# A nanobody interface on a death-on-curing family toxin

Target sequence: MPRTACGSVPTSSRPLSEPLVWLDVETVVELHQEILEQFEGTPGLISRESLEGALARPRQYLAYRPDADIALLAASLCAGIIQDHAFLDGNKRTALDATFVWLASNGYQLNAPEAVDDTIVAVAQGAIDIEQLASLLSEWMTPLAPSS

Starting nanobody: QVQLQESGGGLVQPGGSLRLSCAASGLTSPKNVMGWFRQAPGKEREFVAMIIWRIGITDYADSVKGRFTISRDNGKNTVYLQMDSLKPEDTAVYYCAARTRGYFNLNSEENYDSWGQGTQVTVSS

Predicted starting complex, target first:
Amino acid sequence: MPRTACGSVPTSSRPLSEPLVWLDVETVVELHQEILEQFEGTPGLISRESLEGALARPRQYLAYRPDADIALLAASLCAGIIQDHAFLDGNKRTALDATFVWLASNGYQLNAPEAVDDTIVAVAQGAIDIEQLASLLSEWMTPLAPSS
Amino acid sequence: QVQLQESGGGLVQPGGSLRLSCAASGLTSPKNVMGWFRQAPGKEREFVAMIIWRIGITDYADSVKGRFTISRDNGKNTVYLQMDSLKPEDTAVYYCAARTRGYFNLNSEENYDSWGQGTQVTVSS
Repeated sequence: MPRTACGSVPTSSRPLSEPLVWLDVETVVELHQEILEQFEGTPGLISRESLEGALARPRQYLAYRPDADIALLAASLCAGIIQDHAFLDGNKRTALDATFVWLASNGYQLNAPEAVDDTIVAVAQGAIDIEQLASLLSEWMTPLAPSS
Repeated sequence: QVQLQESGGGLVQPGGSLRLSCAASGLTSPKNVMGWFRQAPGKEREFVAMIIWRIGITDYADSVKGRFTISRDNGKNTVYLQMDSLKPEDTAVYYCAARTRGYFNLNSEENYDSWGQGTQVTVSS
């Protein structure tokens, strides 16, 4: 028996019933620029290839684990952006915003606690892994309600 | 900083419709999220609807789902709230709000950093 029982129905997310929308590099670069401008920082993409790799991680996880839930995919996206250091500055904040935008594009919002920044720092330090991050994201996710 | 101007409020009979508008202006980049909140007399301000500007994704309070529709016009930097099947309990001052940073806690008013002055909606026979 493959591990279908372990990951098939997460408690706070629904099974993938529609094709996922994926982020492109341009969207994440624009998010990064807006973040750094708001904090009066200097935006800077160091490596487009590193960012492309980070954005590909959730699709790679889905290919490896076709029953992966959306929280695990979101965690792989978030950790990928943090760890691959594609930007000069603001990698953690860009990862957080990109993850939120990606989840919203796929029908979920995050109701994160005020301490969400501590969680992202813990990911950057390797203190929590992708499965632990996915568990937290799953707790914070709620479905977006479509109109009518 | 984004400046917000609401319009379209008024008096309407139960079952009627209104369309609120909120024009956004300022030196700052387009807002991350725009939303509508409302406050009835003696009550706390509550979330009504929001739209994530970049991607057009929306959410609604349970009390207005199926009756209200938020939309945007990128060319005019304007967000709309089409309110159909209005009920007396929809009577409130409606506020347009914008959020220029982040995307978490989309329904929480504390994360919106720019607010309009509000427009009165009264649903009464």

The target is a death-on-curing family toxin from a type II toxin-antitoxin system of Salinisphaera sp. Its site includes a helical stretch carrying E30, L31, E34 and Q38, and a largely hydrophobic helical surface around F100, V101 and A104. Beside these lie a strand (Q109, L110) and loops (N111, A112, L144, A145).

Every structure here is computed, and every verdict on binding comes from prediction, not measurement. Each round edits the parent, meaning the best design so far. Numbering is sequential along each chain, not by an antibody scheme.

## Flanks of the three CDRs

Round 1 makes the edit K31→R in CDR1, where the lysine has no consistent contact with the target. The variant is predicted to perform far worse than the parent and is dropped. It has no reliable docked position, so contacts cannot explain why such a conservative swap costs so much.

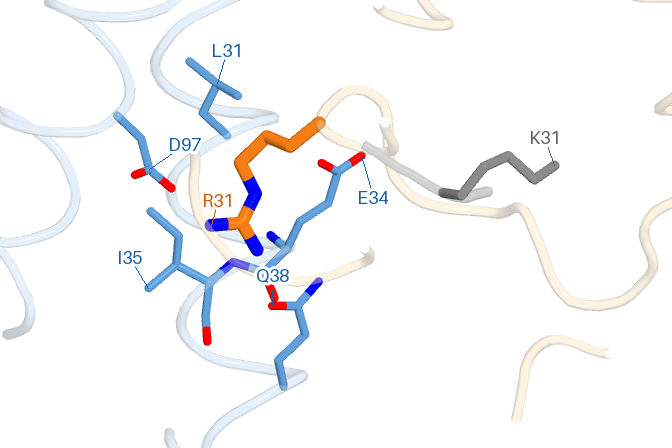
K31→R laid onto the parent's pose near target L31, E34 and Q38, with the old side chain gray, the new one orange and target residues blue. The close-ups each come from a single predicted structure, whose polar contacts are dashed; a bond that most other predictions lack is treated as absent in the text.

Round 2 tries T100→G in CDR3, at a threonine whose backbone hydrogen-bonds to target Q38. The modelled hold on the target is much looser, and the parent stays. Glycine keeps that bond, but binder D59 loses its hydrogen bond to target Q109. The branched threonine may restrain a loop that glycine leaves too flexible.

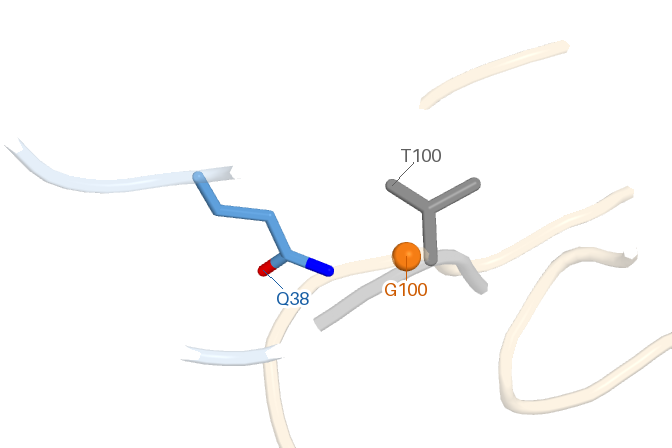
T100→G beside target Q38.

Round 3 shortens a CDR2 side chain with I55→V. The isoleucine rests against target V101. In the prediction this is a large loss for binding, and the edit is discarded. No dependable pose emerges, so the cause is unclear, and the result may be particular to this parent.

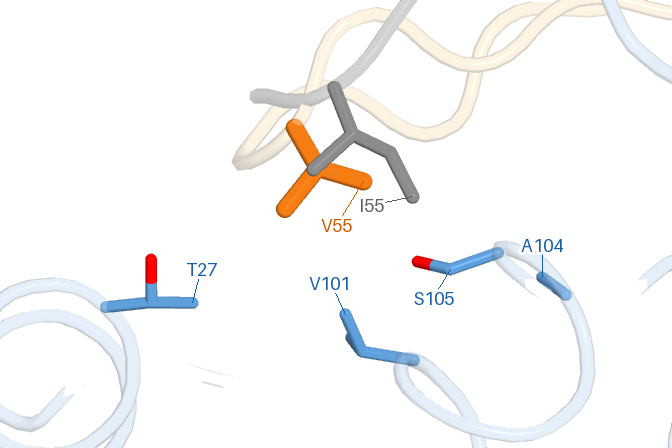
I55→V near target T27, V101, A104 and S105.

Round 4 makes R99→K in CDR3, where the arginine has no lasting target contact. The computed result is probably a gain in affinity, and this variant becomes the parent. Lysine makes no regular contact either, and binder R101 comes away from target F39. The contacts do not account for the gain, which may arise from how the smaller cation fits within the nanobody.

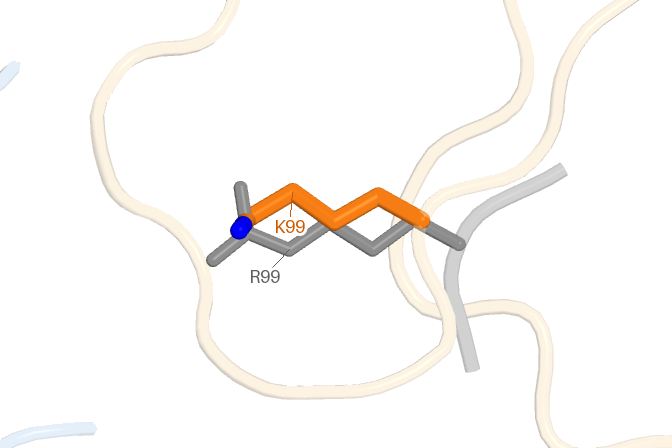
R99→K, with no target residue close enough to be drawn.

## The CDR3 tip and the helical face

Round 5 tests F104→N, replacing a CDR3 ring that lies against target F100 and A112. This sequence is predicted to bind far more loosely and is set aside. The asparagine only grazes target residues 109 to 112, and the nanobody moves. Binder Y103 gains hydrogen bonds to target D97 and A112 but leaves target L31. Those new bonds apparently cannot make up for losing an aromatic ring on a hydrophobic surface.

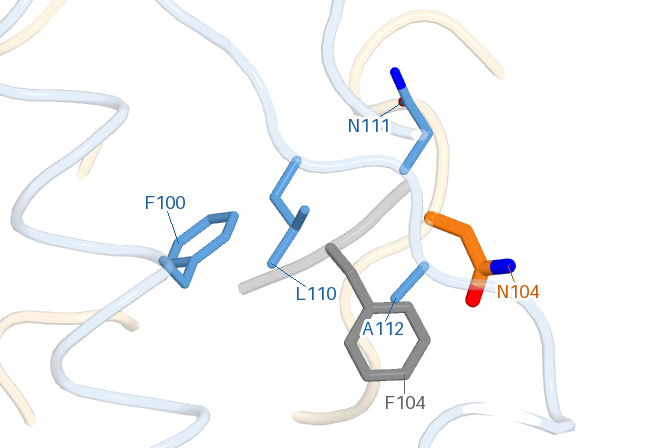
F104→N among target F100, L110, N111 and A112.

Round 6 brings R54→Q to CDR2. The arginine forms salt bridges with target E30 and E34 and leans on target L31. With this edit the binder appears, in the model, to bind much less tightly, so arginine stays. Glutamine only brushes those residues. Being shorter and neutral, it cannot pair with the two carboxylates, which likely explains the drop.

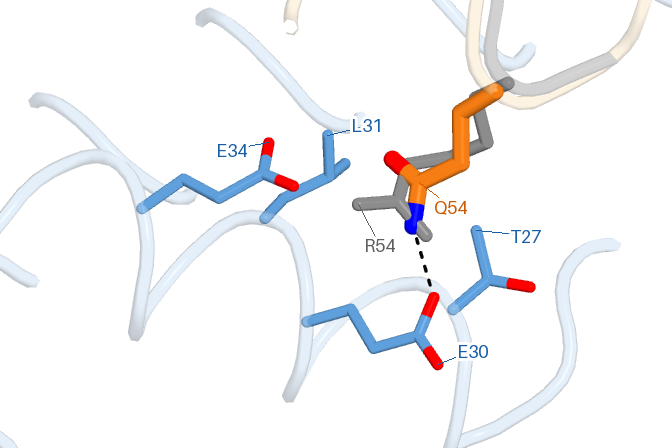
R54→Q facing target T27, E30, L31 and E34.

Round 7 tries I55→L, at an isoleucine that in this parent touches target V101 and S105. Predicted performance is on par with the parent, which is retained. Leucine keeps the V101 contact without S105, while binder P30 settles against target E34. This patch seems to accept a differently branched hydrophobic side chain.

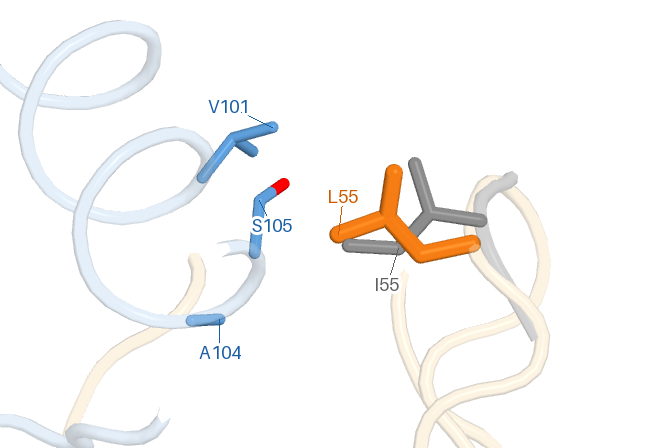
I55→L beside target V101, A104 and S105.

Round 8 makes P30→W in CDR1, where the parent's proline has no persistent target contact. The computed hold is looser than the parent's, and the edit is not kept. Tryptophan reaches target E34, E37 and Q38, while binder L106 leaves target Q109. A large ring may be a poor partner for this polar, acidic surface, or the loop may miss proline's rigidity.

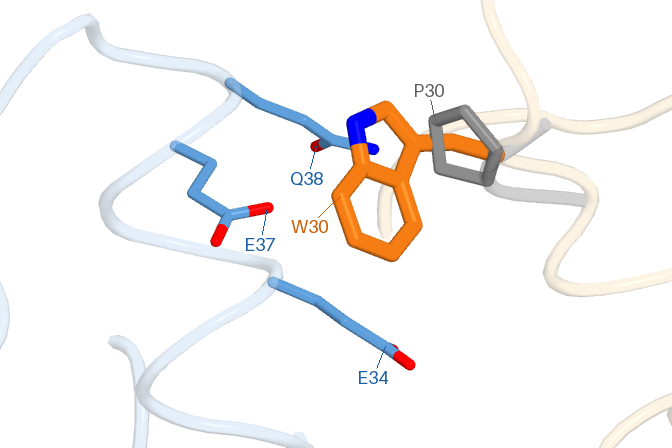
P30→W against target E34, E37 and Q38.

## The strand edge and the hydrophobic patch

Round 9 tests N105→Y in CDR3. The asparagine pairs backbone to backbone with target L110, sits against target N111 and hydrogen-bonds to the backbone of target A112. The prediction is a heavy loss for binding, and the parent stands. The variant finds no trustworthy placement. Plausibly, a bulky ring cannot fit where the two backbones run so close.

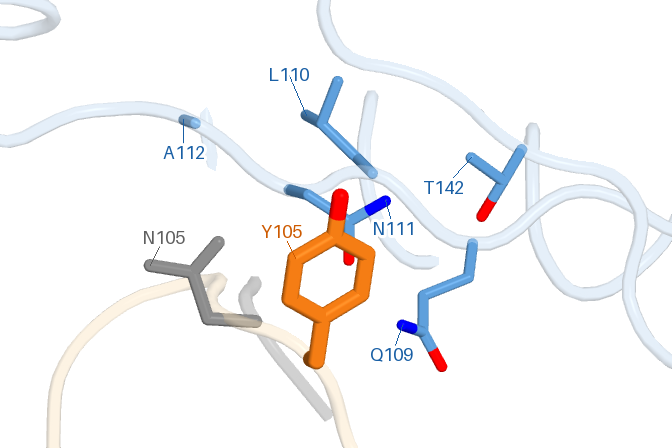
N105→Y near target Q109, L110, N111 and A112.

Round 10 makes I52→W, at a CDR2 residue that only skims target A104. The model points to a probable steep fall in affinity, and the edit is dropped. No convincing complex forms. The indole may be too large for a position that helps shape the binding face.

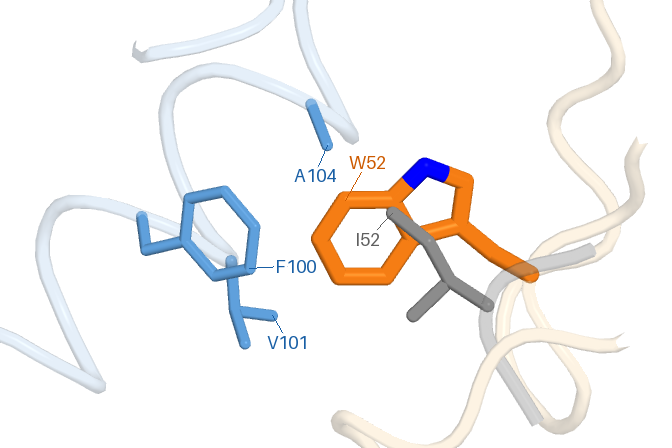
I52→W near target F100, V101 and A104.

Round 11 removes a hydroxyl with Y103→F. This CDR3 tyrosine nestles among target L31, D97, F100 and V101. The sequence is expected to bind more loosely than the parent, so tyrosine remains. Phenylalanine touches the same residues, and binder I55 adds target A104, so the contacts leave the loss unexplained. The hydroxyl may suit the polar surroundings of D97, though the parent shows no hydrogen bond there.

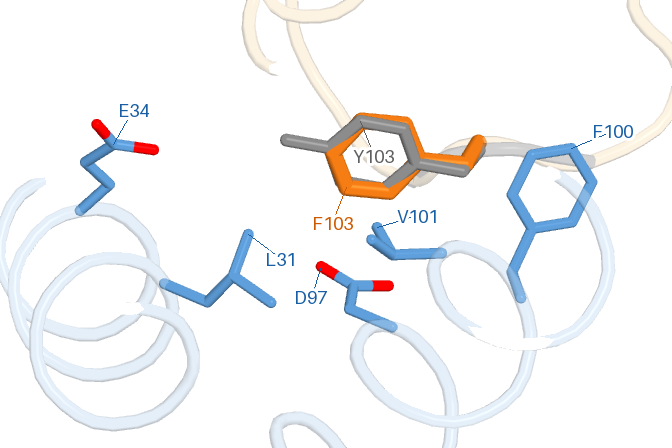
Y103→F among target L31, E34, D97, F100 and V101.

Round 12 tries I55→M, again at the isoleucine touching target V101 and S105. The modelled binder appears to bind about as tightly, and the parent is unchanged. Methionine reaches both residues, suggesting that a flexible hydrophobic chain covers this spot about as well as a branched one.

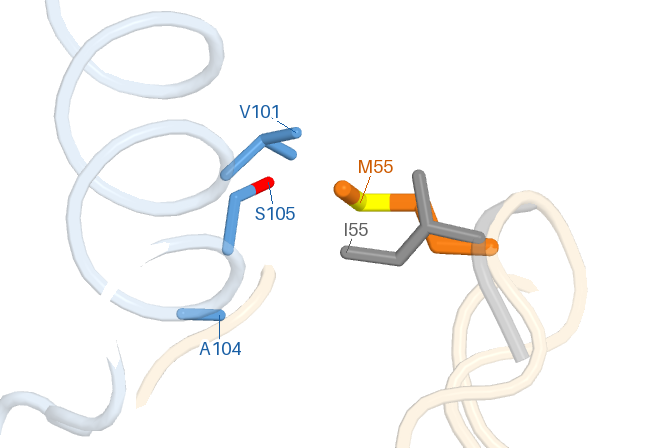
I55→M beside target V101, A104 and S105.

## CDR2 and the neighbouring CDR1

Round 13 makes I57→S, at a CDR2 isoleucine in only glancing contact with target A104 and L144. The variant is predicted to perform better and takes over as parent. Serine hydrogen-bonds to the backbone of target A104. Binder I55 also gains A104 and binder P30 meets target Q38, while binder L106 leaves target Q109. Trading loosely fitted bulk for a small hydrogen-bonding group probably lets CDR2 sit more snugly.

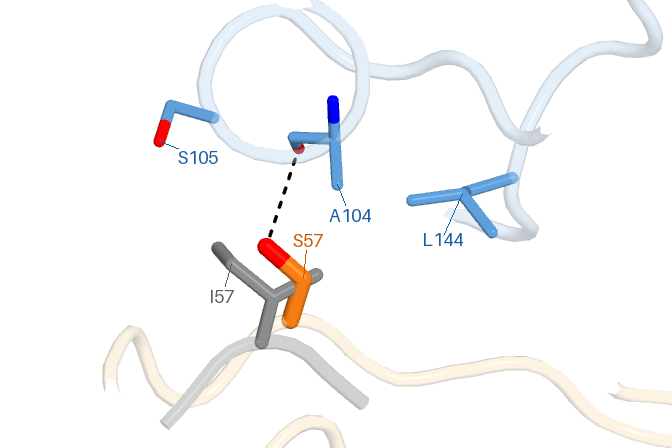
I57→S near target A104, S105 and L144.

Round 14 applies K31→R to this parent, whose lysine still has no regular partner on the target. The predicted hold is far looser, as in round 1, and lysine stays. This time arginine forms a salt bridge with target E37. Binder Y60 gains target A145, and binder P30 loses target Q38. These contacts do not clearly explain the loss, but they show that an added salt bridge need not improve a design.

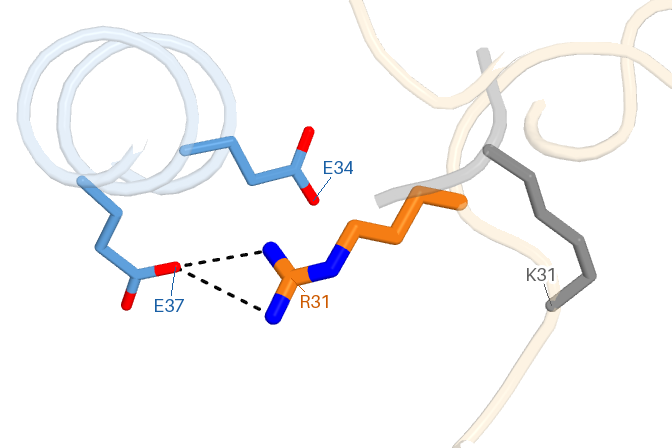
K31→R near target E34 and E37.

Round 15 applies I55→V with K99 and S57 in place, where the isoleucine lies against target A104 and S105. In the computation this is a non-event for binding, and the parent is kept. Valine makes only light contact with target V101, A104 and S105. The contrast with round 3 suggests that its effect depends on the rest of the binder, though the two intervening edits cannot be told apart as causes.

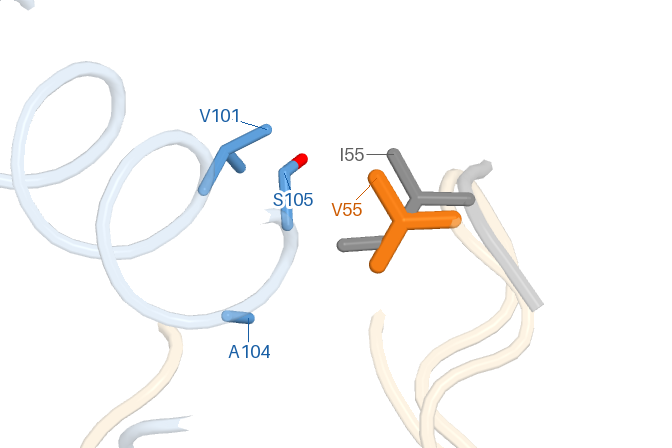
I55→V beside target V101, A104 and S105.

Round 16 tries I52→V, at an isoleucine lightly touching target F100 and A104. The likely result, as modelled, is a large loss in affinity, and the edit is rejected. Valine keeps those faint contacts, but the nanobody repositions. Binder S29 hydrogen-bonds to target E34, and binder P30 moves from target Q38 to T27 and L31. Binder R54 loses both L31 and its salt bridge to E34. Since larger and smaller replacements both fare badly, I52 may act as a spacer that sets the binding geometry.

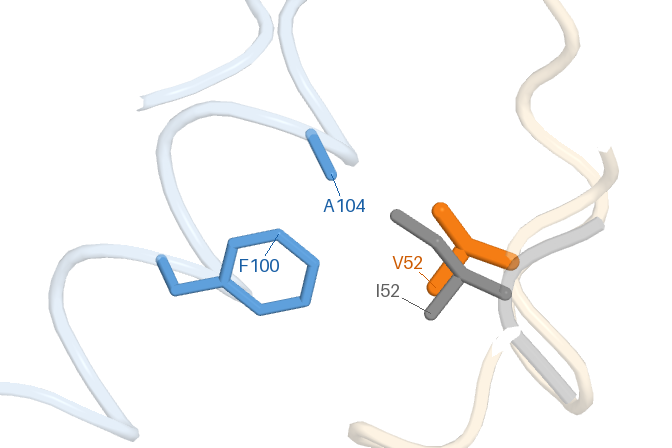
I52→V near target F100 and A104.

## The whole interface

The best design carries R99→K and I57→S. It is predicted to bind better than the start, with moderate confidence in the modelled interface.

Final nanobody: QVQLQESGGGLVQPGGSLRLSCAASGLTSPKNVMGWFRQAPGKEREFVAMIIWRIGSTDYADSVKGRFTISRDNGKNTVYLQMDSLKPEDTAVYYCAAKTRGYFNLNSEENYDSWGQGTQVTVSS

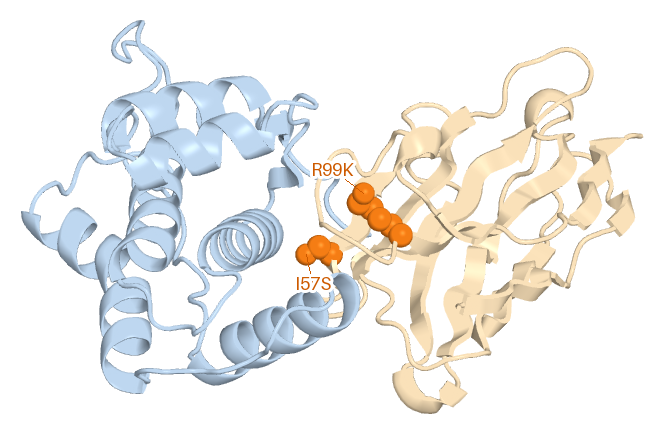
The final complex, with the target pale blue, the binder pale orange and the side chains that differ from the start as orange spheres.

The predictions favor an aromatic core in CDR3, with binder Y103 among target L31, D97, F100 and V101, and binder F104 against target F100, L110 and V116. Next to it, a compact, polar N105 on the binder bonds to the target backbone at L110 and A112. Binder T100 holds target Q38 through its backbone.

In CDR2 they favor a long cation at 54 for target E30 and E34, and a small hydrogen-bond donor at 57 for the backbone of target A104. Binder D59, never edited, bonds to target Q109 and A145. Binder position 55 accepts several hydrophobic side chains, although valine is tolerated in only one of the two parents tested.

Binder positions with little direct contact also matter: the models prefer lysine to arginine at both 31 and 99, and isoleucine at 52. They argue against large rings at 30, 52 and 105, glycine at 100, and removing the charge at 54, the hydroxyl at 103 or the ring at 104.